Substitutions in a nanobody designed against a cyanobacterial CHAD domain

The binder covers a helical surface where charged and polar side chains lie among hydrophobic ones. The target is a CHAD domain-containing protein from Cyanophyceae, possibly a single domain of it, and the binder is a nanobody.

Target sequence: MLRRNVQLMQPLLAEFRAACVELGLKLPASTPQIDRQVAQILTARGRLAKLHRQIQRYLIREMPPPMRQQLHTLLHSTSDLLQLADSLVFLAEEYPLDPEGSIACSRRLHLHKINVLAQMQRSLPLAIDTNAIGS

Starting nanobody: DVQLVESGGGLVQAGGSLGLSCAASGTIYGVLSMGWYRQAPGKQREMVATSYGRRYKIYADSAKGRFTISRDNAKNTVYLQMNSLKPEDTAVYYCNYERREENGPYEDYWGQGTQVTVSS

Co-folded model of the target and the binder:
Amino acid sequence: MLRRNVQLMQPLLAEFRAACVELGLKLPASTPQIDRQVAQILTARGRLAKLHRQIQRYLIREMPPPMRQQLHTLLHSTSDLLQLADSLVFLAEEYPLDPEGSIACSRRLHLHKINVLAQMQRSLPLAIDTNAIGS
Amino acid sequence: DVQLVESGGGLVQAGGSLGLSCAASGTIYGVLSMGWYRQAPGKQREMVATSYGRRYKIYADSAKGRFTISRDNAKNTVYLQMNSLKPEDTAVYYCNYERREENGPYEDYWGQGTQVTVSS
Repeated sequence: MLRRNVQLMQPLLAEFRAACVELGLKLPASTPQIDRQVAQILTARGRLAKLHRQIQRYLIREMPPPMRQQLHTLLHSTSDLLQLADSLVFLAEEYPLDPEGSIACSRRLHLHKINVLAQMQRSLPLAIDTNAIGS
Repeated sequence: DVQLVESGGGLVQAGGSLGLSCAASGTIYGVLSMGWYRQAPGKQREMVATSYGRRYKIYADSAKGRFTISRDNAKNTVYLQMNSLKPEDTAVYYCNYERREENGPYEDYWGQGTQVTVSS
């Protein structure tokens, strides 16, 4: 029973973690070029949108209540990251695409990631879900 | 709540061109993303081109240089111009519309699909 839940959740969690890396939540951007940062954000957004659709399809099925709760938690966290990705791109659209604008935008995006991540408690409980595998 | 109507599919010779369109109707507000996906038999649905935000267009590698996405926000309509078509482009093409309500969940909608068949 626990093994089947792990088999379903592991690939979904891997996609979620990959999107977090692509959004740059772990490290600040290494390049000031804003169009490269936006391209990486859009890659993460595409991954998150696909993940969101996958979770919604699973939630149509019958399943044990603990699994349904885990999927709802991941769906909400995925939706929150989609909102972050969208807000990052919309913020970037307010800056001119010259070097001075790119530097200012990079600082603004970094601050926004820090602020939103501090507020996204649902996105962080995935370590708890991973620990439940060991229990 | 939202309906997507695709048109423009059909049969075309290799090297030919087709234009697809997709009109969104119903409860429409601020378009976040409109785009095109395709699915060949026995394969996964894949992104072909997406128009995102005010100025970003994203293409699959297989579409770059041959396909062009454009959007008319006043009509809530997205277009895909497909040139230099190959038999490998044969698939059902689906329109996709993505939105987020203010402080609400992310939502996406899909059309019924339009068949594109490219003969050699």

Structures and outcomes alike are computed by modelling each complex, not measured. Numbering is sequential along each chain and follows no antibody scheme. Each trial modifies the incumbent, the best design so far, and is compared with it. Substituted residues are always the binder's, and the residues they touch are the target's.

Trial 1 puts tyrosine in place of Gly53 in CDR2, and tyrosine in place of Asn96 and asparagine in place of Asp108 in CDR3. Gly53 grazes target Phe90 and Glu93, Asn96 grazes Arg53, and Asp108 forms a salt bridge with that arginine. The variant is predicted to underperform the incumbent by a wide margin. It cannot be placed reliably on the target; added bulk or the lost charge could be responsible.

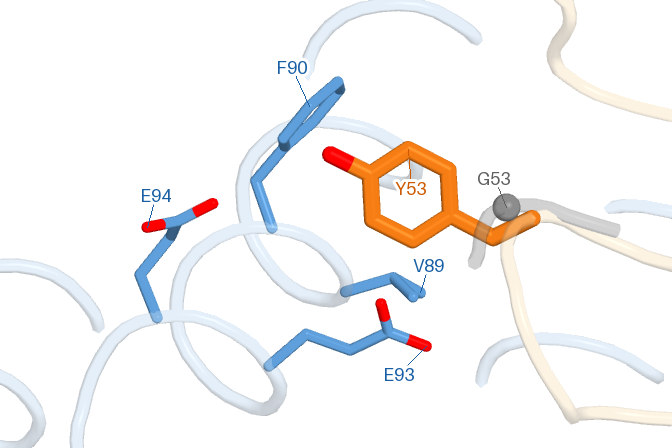
Tyrosine in place of Gly53 near target Phe90 and Glu93, with the old side chain gray, the new one orange and target residues blue. Each close-up shows one of several predicted models, with close polar atoms joined by dashes; only those that persist from model to model count as bonds in the text.

Trial 2 puts threonine in place of Tyr56, lysine in place of Arg100 and leucine in place of Pro105. Tyr56 rests against target Val38, Leu42, Val89 and Glu93; Arg100 engages Ser79, Gln83 and Asp86; Pro105 has no steady partner. The model marks this as probably a better binder, and it becomes the incumbent. Thr56 hydrogen-bonds to Glu93 through backbone and side chain, Lys100 bonds to Gln83, and Leu105 lies against Leu75. Binder Gly104 and Tyr106 gain backbone bonds to target Ser79 and His52, while binder Arg54 loses its salt bridge to Glu93. Closer seating of the loops may explain the gain.

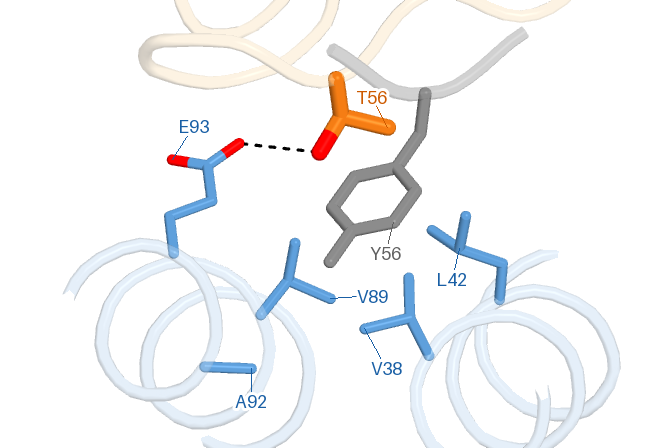
Threonine in place of Tyr56, with target Val38, Leu42, Val89 and Glu93.

Trial 3 puts proline in place of Leu32 in CDR1, serine in place of Gly104 and asparagine in place of Leu105. Leu32 only brushes target Arg45, Asp86 and Phe90, while the others hold Ser79 and Leu75, respectively. The predicted effect on binding is a large loss. No dependable pose emerges. Asparagine is a poor partner for leucine, and the other substitutions may restrict the backbone.

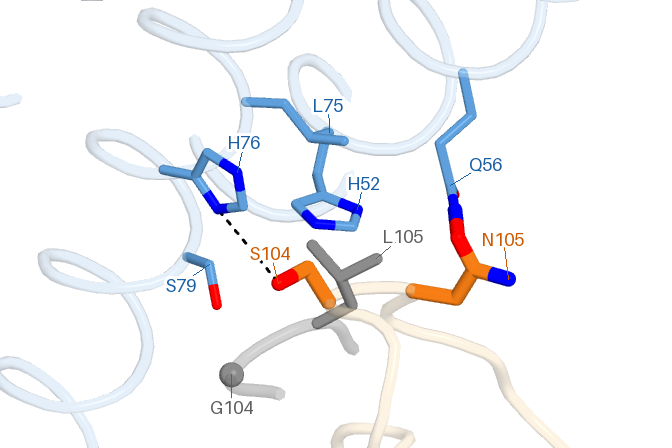
Asparagine in place of Leu105 and serine in place of Gly104, with target Leu75 and Ser79.

Trial 4 puts alanine in place of Gly104, phenylalanine in place of Leu105 and arginine in place of Tyr106. Besides the Ser79 and Leu75 contacts, this involves the tyrosine's packing against target His52, Ser79 and Leu82 and its hydrogen bonds to His52, Gln83 and Asp86. Modelled binding falls far below the incumbent's. The pose is uncertain; arginine may be unwelcome so near target Arg45 and Arg53.

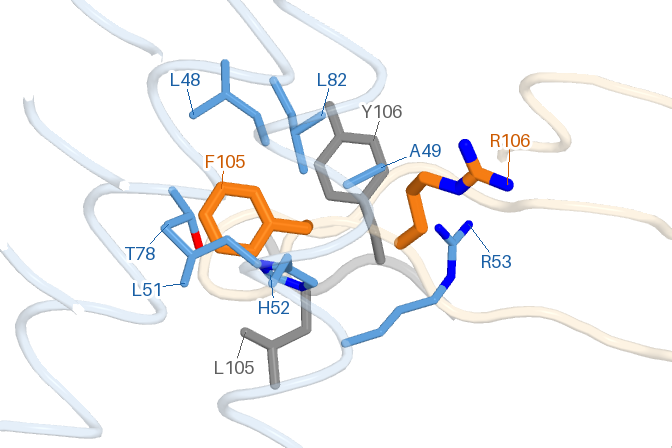
Arginine in place of Tyr106 and phenylalanine in place of Leu105, overlaid on the earlier pose, with target His52, Arg53 and Leu82.

Trial 5 puts aspartate in place of Leu32, lysine in place of Arg54, alanine in place of Leu105 and arginine in place of Tyr106. Arg54 bonds through its backbone to target Glu93 and pairs with Glu94; the others sit as before. The prediction is of a much poorer binder. Without a trustworthy pose the cause is open, though Asp32 would bring like charge toward target Asp86.

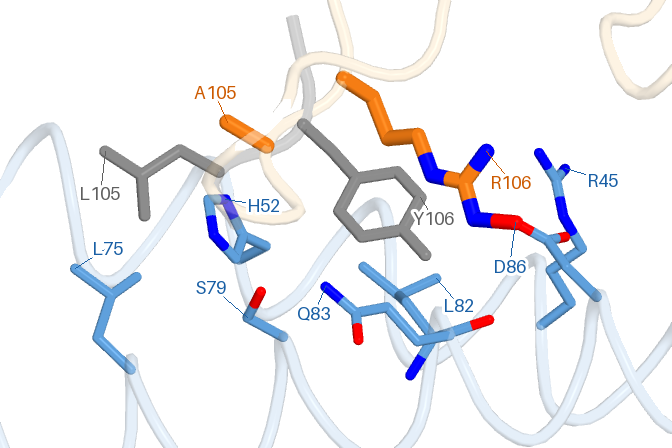
Arginine in place of Tyr106 and alanine in place of Leu105, with target His52, Leu75 and Leu82.

Trial 6 puts alanine in place of Leu32, glutamate in place of Tyr52 and glutamate in place of Asp108, the partner of target Arg53. Leu32 makes only glancing contact, whereas Tyr52 lies against Leu42, Arg45, Val89 and Phe90 and hydrogen-bonds to Arg45 and Asp86. The computed result is a large loss. The binder finds no convincing position, perhaps because a carboxylate replaces a ring on a largely hydrophobic patch.

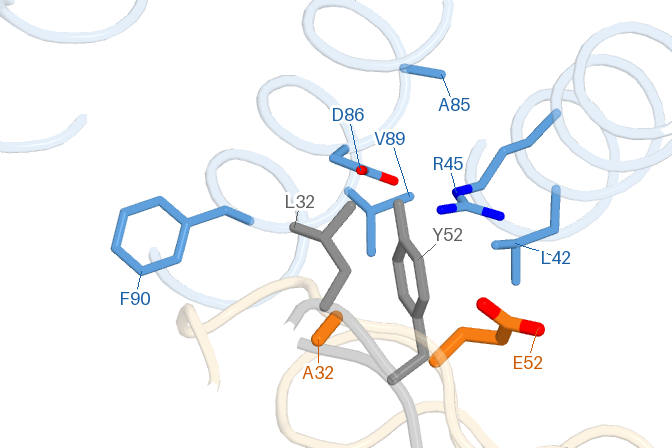
Glutamate in place of Tyr52 and alanine in place of Leu32, with target Leu42, Arg45, Asp86 and Phe90.

Trial 7 puts phenylalanine in place of Tyr52, removing only the hydroxyl that bonds to target Arg45 and Asp86. Predicted binding parallels that of the incumbent, which is retained. Phe52 sits against Leu42, Arg45, Asp86 and Val89 without hydrogen bonding, suggesting that the ring does most of the work.

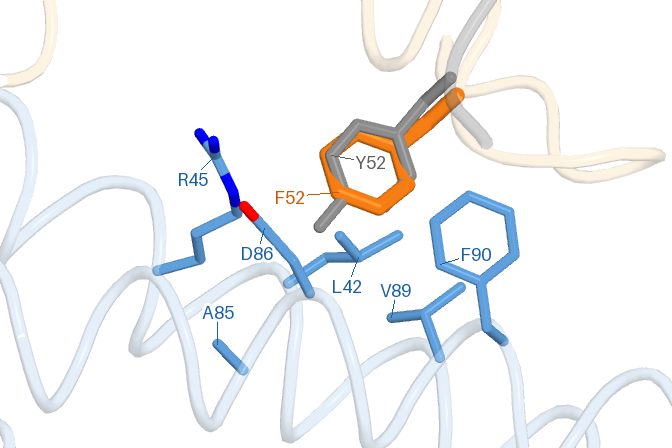
Phenylalanine in place of Tyr52, with target Leu42, Arg45, Asp86 and Val89.

Trial 8 puts histidine in place of Arg54, valine in place of Arg55, asparagine in place of Thr56 and serine in place of Lys100. The first three all bond to target Glu93, Arg54 also pairs with Glu94, and Lys100 bonds to Gln83. The model rates this a far weaker binder. Its placement is unresolved, plausibly because positive charge is stripped from the loop facing the glutamates.

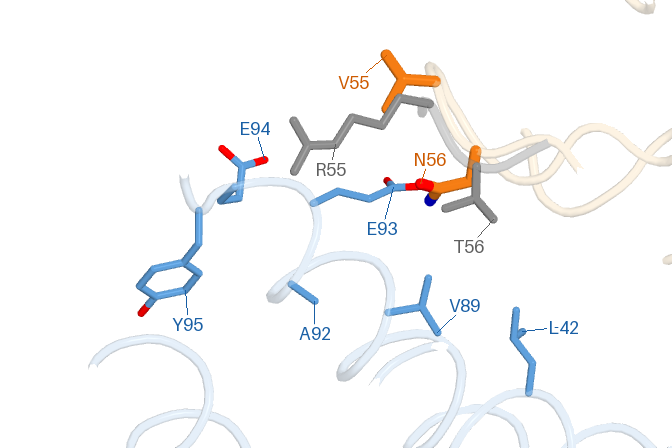
Asparagine in place of Thr56 and valine in place of Arg55, overlaid on the earlier pose, with target Val89, Glu93 and Glu94.

Trial 9 puts asparagine in place of Arg54, valine in place of Glu98 and alanine in place of Leu105. These touch, respectively, target Glu93 and Glu94, Arg45 and Arg53, and Leu75. The predicted change is a large loss. No reliable complex results, and removing salt bridges from both loops is a possible reason.

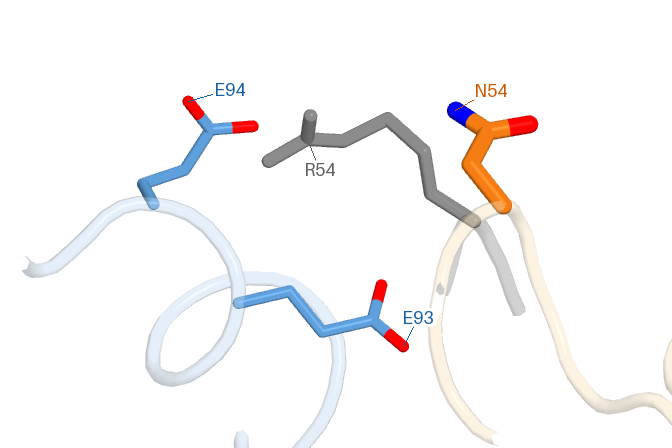
Asparagine in place of Arg54, overlaid on the earlier pose, with target Glu93 and Glu94.

Trial 10 puts leucine in place of Tyr106, which spans target His52, Ser79, Leu82, Gln83 and Asp86. The variant is expected to underperform the incumbent. Leu106 touches Ala49, His52 and Leu82 but makes no hydrogen bonds, even through its backbone. A flat ring probably seats this part of CDR3 better than a branched side chain.

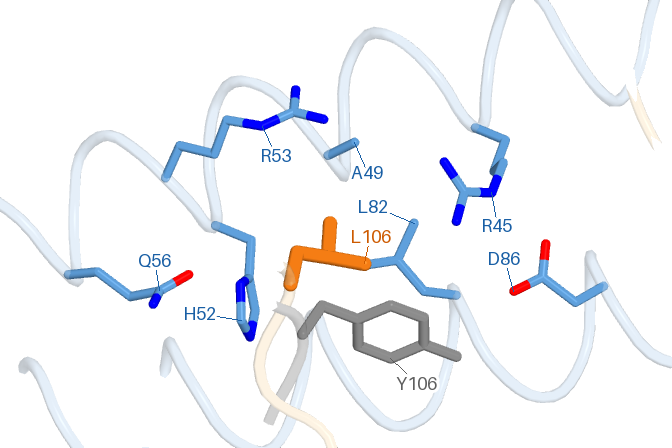
Leucine in place of Tyr106, with target Ala49, His52 and Leu82.

Trial 11 restores arginine in place of Lys100, which hydrogen-bonds to target Gln83. The model indicates a probable improvement in binding, and the variant becomes the incumbent. Arg100 keeps the bond and also lies against Gln83, so its broad guanidinium group may add useful contact in this setting.

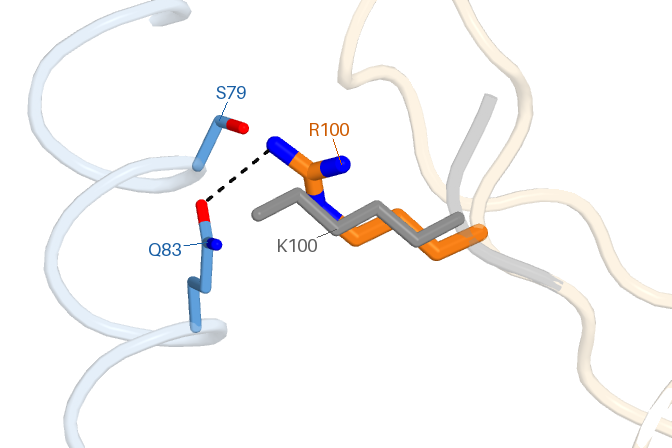
Arginine in place of Lys100, with target Ser79 and Gln83.

Trial 12 puts glutamate in place of Gly53, phenylalanine in place of Arg54, isoleucine in place of Thr56 and phenylalanine in place of Tyr106. Gly53 grazes target Phe90 and Glu93, Arg54 and Thr56 bond to Glu93, and Tyr106 contacts His52, Leu82, Gln83 and Asp86. A large loss of binding is predicted. The pose is indeterminate; a more acidic, more hydrophobic CDR2 would seem ill suited to Glu93.

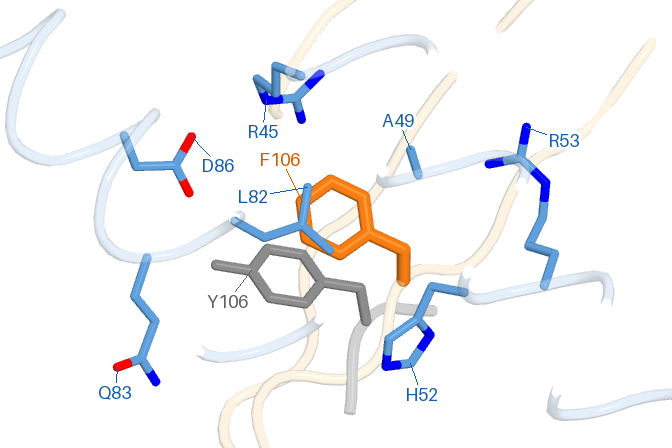
Phenylalanine in place of Tyr106, with target His52, Leu82 and Asp86.

Trial 13 puts threonine in place of Ile28, arginine in place of Thr56, proline in place of Glu102 and aspartate in place of Glu107. Ile28 and Glu102 lack steady partners, Thr56 bonds to target Glu93, and Glu107 bonds to Gln56. Computed binding falls well short of the incumbent's. Arg56 reaches Asp35 and Val38 instead of Glu93, Asp107 scarcely meets Gln56, and Thr28 and Pro102 make no lasting contact. The new salt bridge may be a poor exchange for the Glu93 bonds.

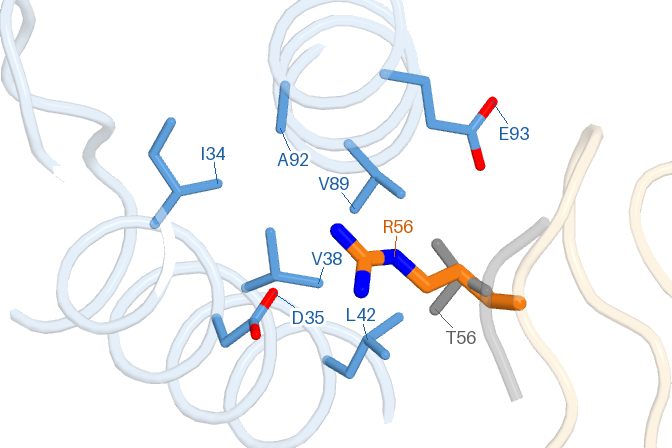
Arginine in place of Thr56, with target Asp35, Val38 and Glu93.

Trial 14 puts histidine in place of Gly53, methionine in place of Ile58, phenylalanine in place of Tyr106 and asparagine in place of Glu107. Gly53 grazes target Phe90 and Glu93, Ile58 touches Leu42, Tyr106 bonds to His52, Gln83 and Asp86, and Glu107 bonds to Gln56. The modelled binder is probably better, and becomes the incumbent. His53 lies against Asp86, Val89 and Phe90 and bonds to the Asp86 backbone. Met58 keeps Leu42, while Phe106 keeps the His52 bond and rests on Ser79, Leu82 and Gln83. Asn107 only brushes Gln56, and binder Tyr52 loses its hydrogen bonds. Histidine filling the space left by glycine is a plausible, though unisolated, cause.

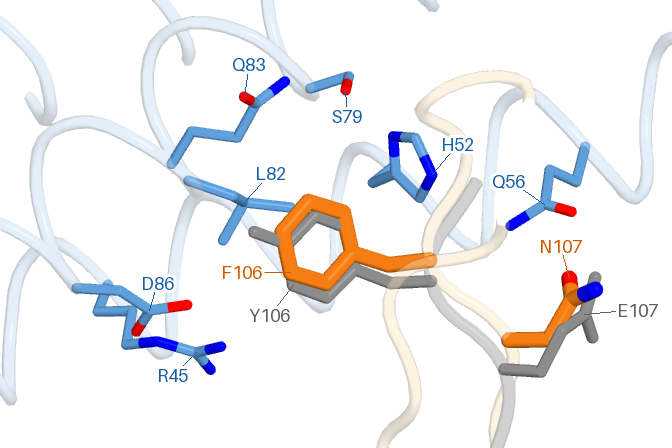
Phenylalanine in place of Tyr106 and asparagine in place of Glu107, with target His52, Gln56 and Leu82.

Trial 15 puts glycine in place of His53, tyrosine in place of Phe106 and aspartate in place of Asn107. His53 covers target Asp86, Val89 and Phe90, Phe106 covers Ser79, Leu82 and Gln83, and Asn107 skims Gln56. The prediction for binding is a large loss. Tyr106 bonds to Asp86 and Asp107 to Gln56, but Gly53 leaves its patch almost bare and Tyr106 packs only against Leu82. Packing here appears to outweigh those hydrogen bonds.

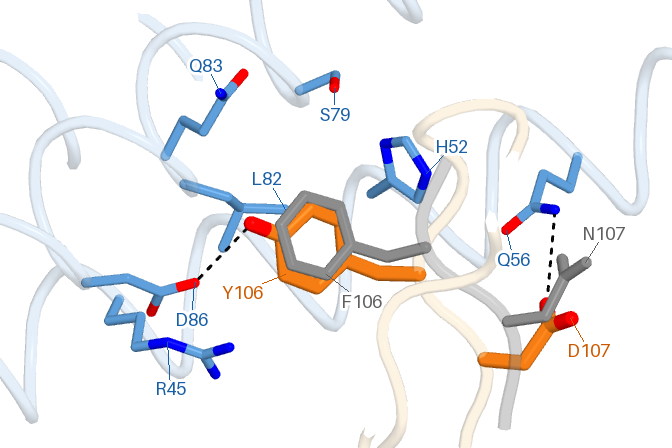
Tyrosine in place of Phe106 and aspartate in place of Asn107, with target Gln56, Leu82 and Asp86.

Trial 16 puts asparagine in place of Gly30, arginine in place of Leu32 and lysine in place of Arg100. Neither CDR1 residue has a steady partner, while Arg100 bonds to and lies against target Gln83. The variant is predicted to outperform the incumbent, and replaces it. Arg32 forms a salt bridge with Asp86 and bonds to Gln83, Lys100 keeps only the Gln83 bond, and Asn30 makes no lasting contact. Since trial 11 favors arginine at binder position 100, Arg32 is the likeliest source of the gain.

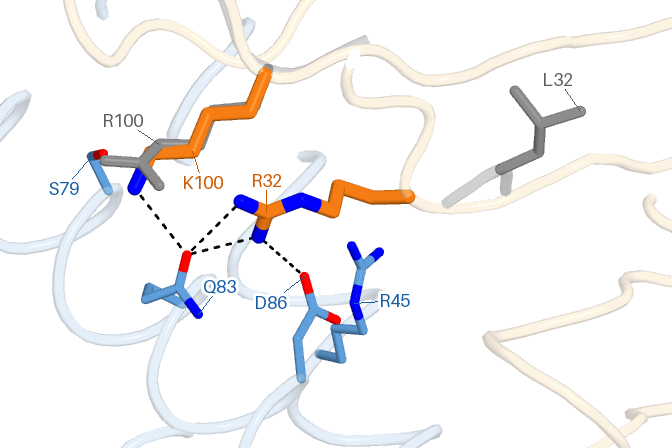
Arginine in place of Leu32 and lysine in place of Arg100, with the old binder overlaid on the new pose beside target Gln83 and Asp86.

This design is the best overall, with a confidently modelled interface and predicted binding far better than that of the start.

Final nanobody: DVQLVESGGGLVQAGGSLGLSCAASGTIYNVRSMGWYRQAPGKQREMVATSYHRRTKMYADSAKGRFTISRDNAKNTVYLQMNSLKPEDTAVYYCNYERKEENGLFNDYWGQGTQVTVSS

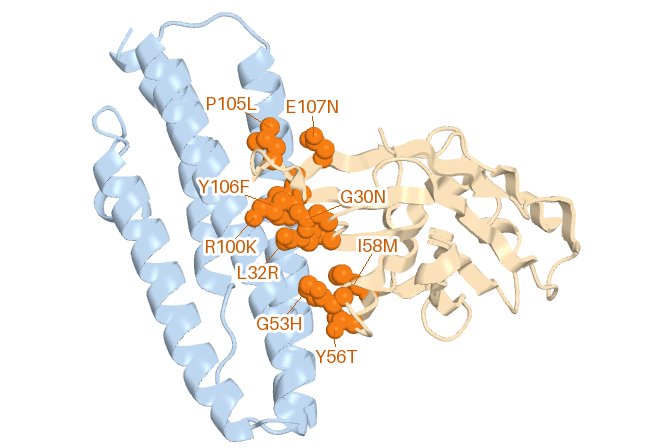
The final complex, with the target pale blue, the binder pale orange and side chains that differ from the start as orange spheres.

The predictions favor a binder that complements the target's charges and covers the hydrophobic patches between them. Target Glu93 and Glu94 are served by binder Arg54, Arg55 and a small hydrogen-bonding Thr56; target Asp86 and Gln83 by Arg32, with a basic residue at binder position 100 also reaching Gln83; and target Arg45 and Arg53 by Glu98 and Asp108. For packing, the predictions favor an aromatic ring at binder position 52 against Leu42, histidine at 53 against Asp86 and Val89, leucine at 105 against Leu75, and an aromatic ring at 106 against Leu82, with the CDR3 backbone bonding to Ser79 and His52.

They disfavor leucine at binder position 106. Less certainly, since the evidence comes from combined substitutions, they disfavor acidic residues at binder positions 32, 52 and 53, arginine at 56 or 106, a side chain at 104, and loss of the salt bridges to the target's glutamates and arginines.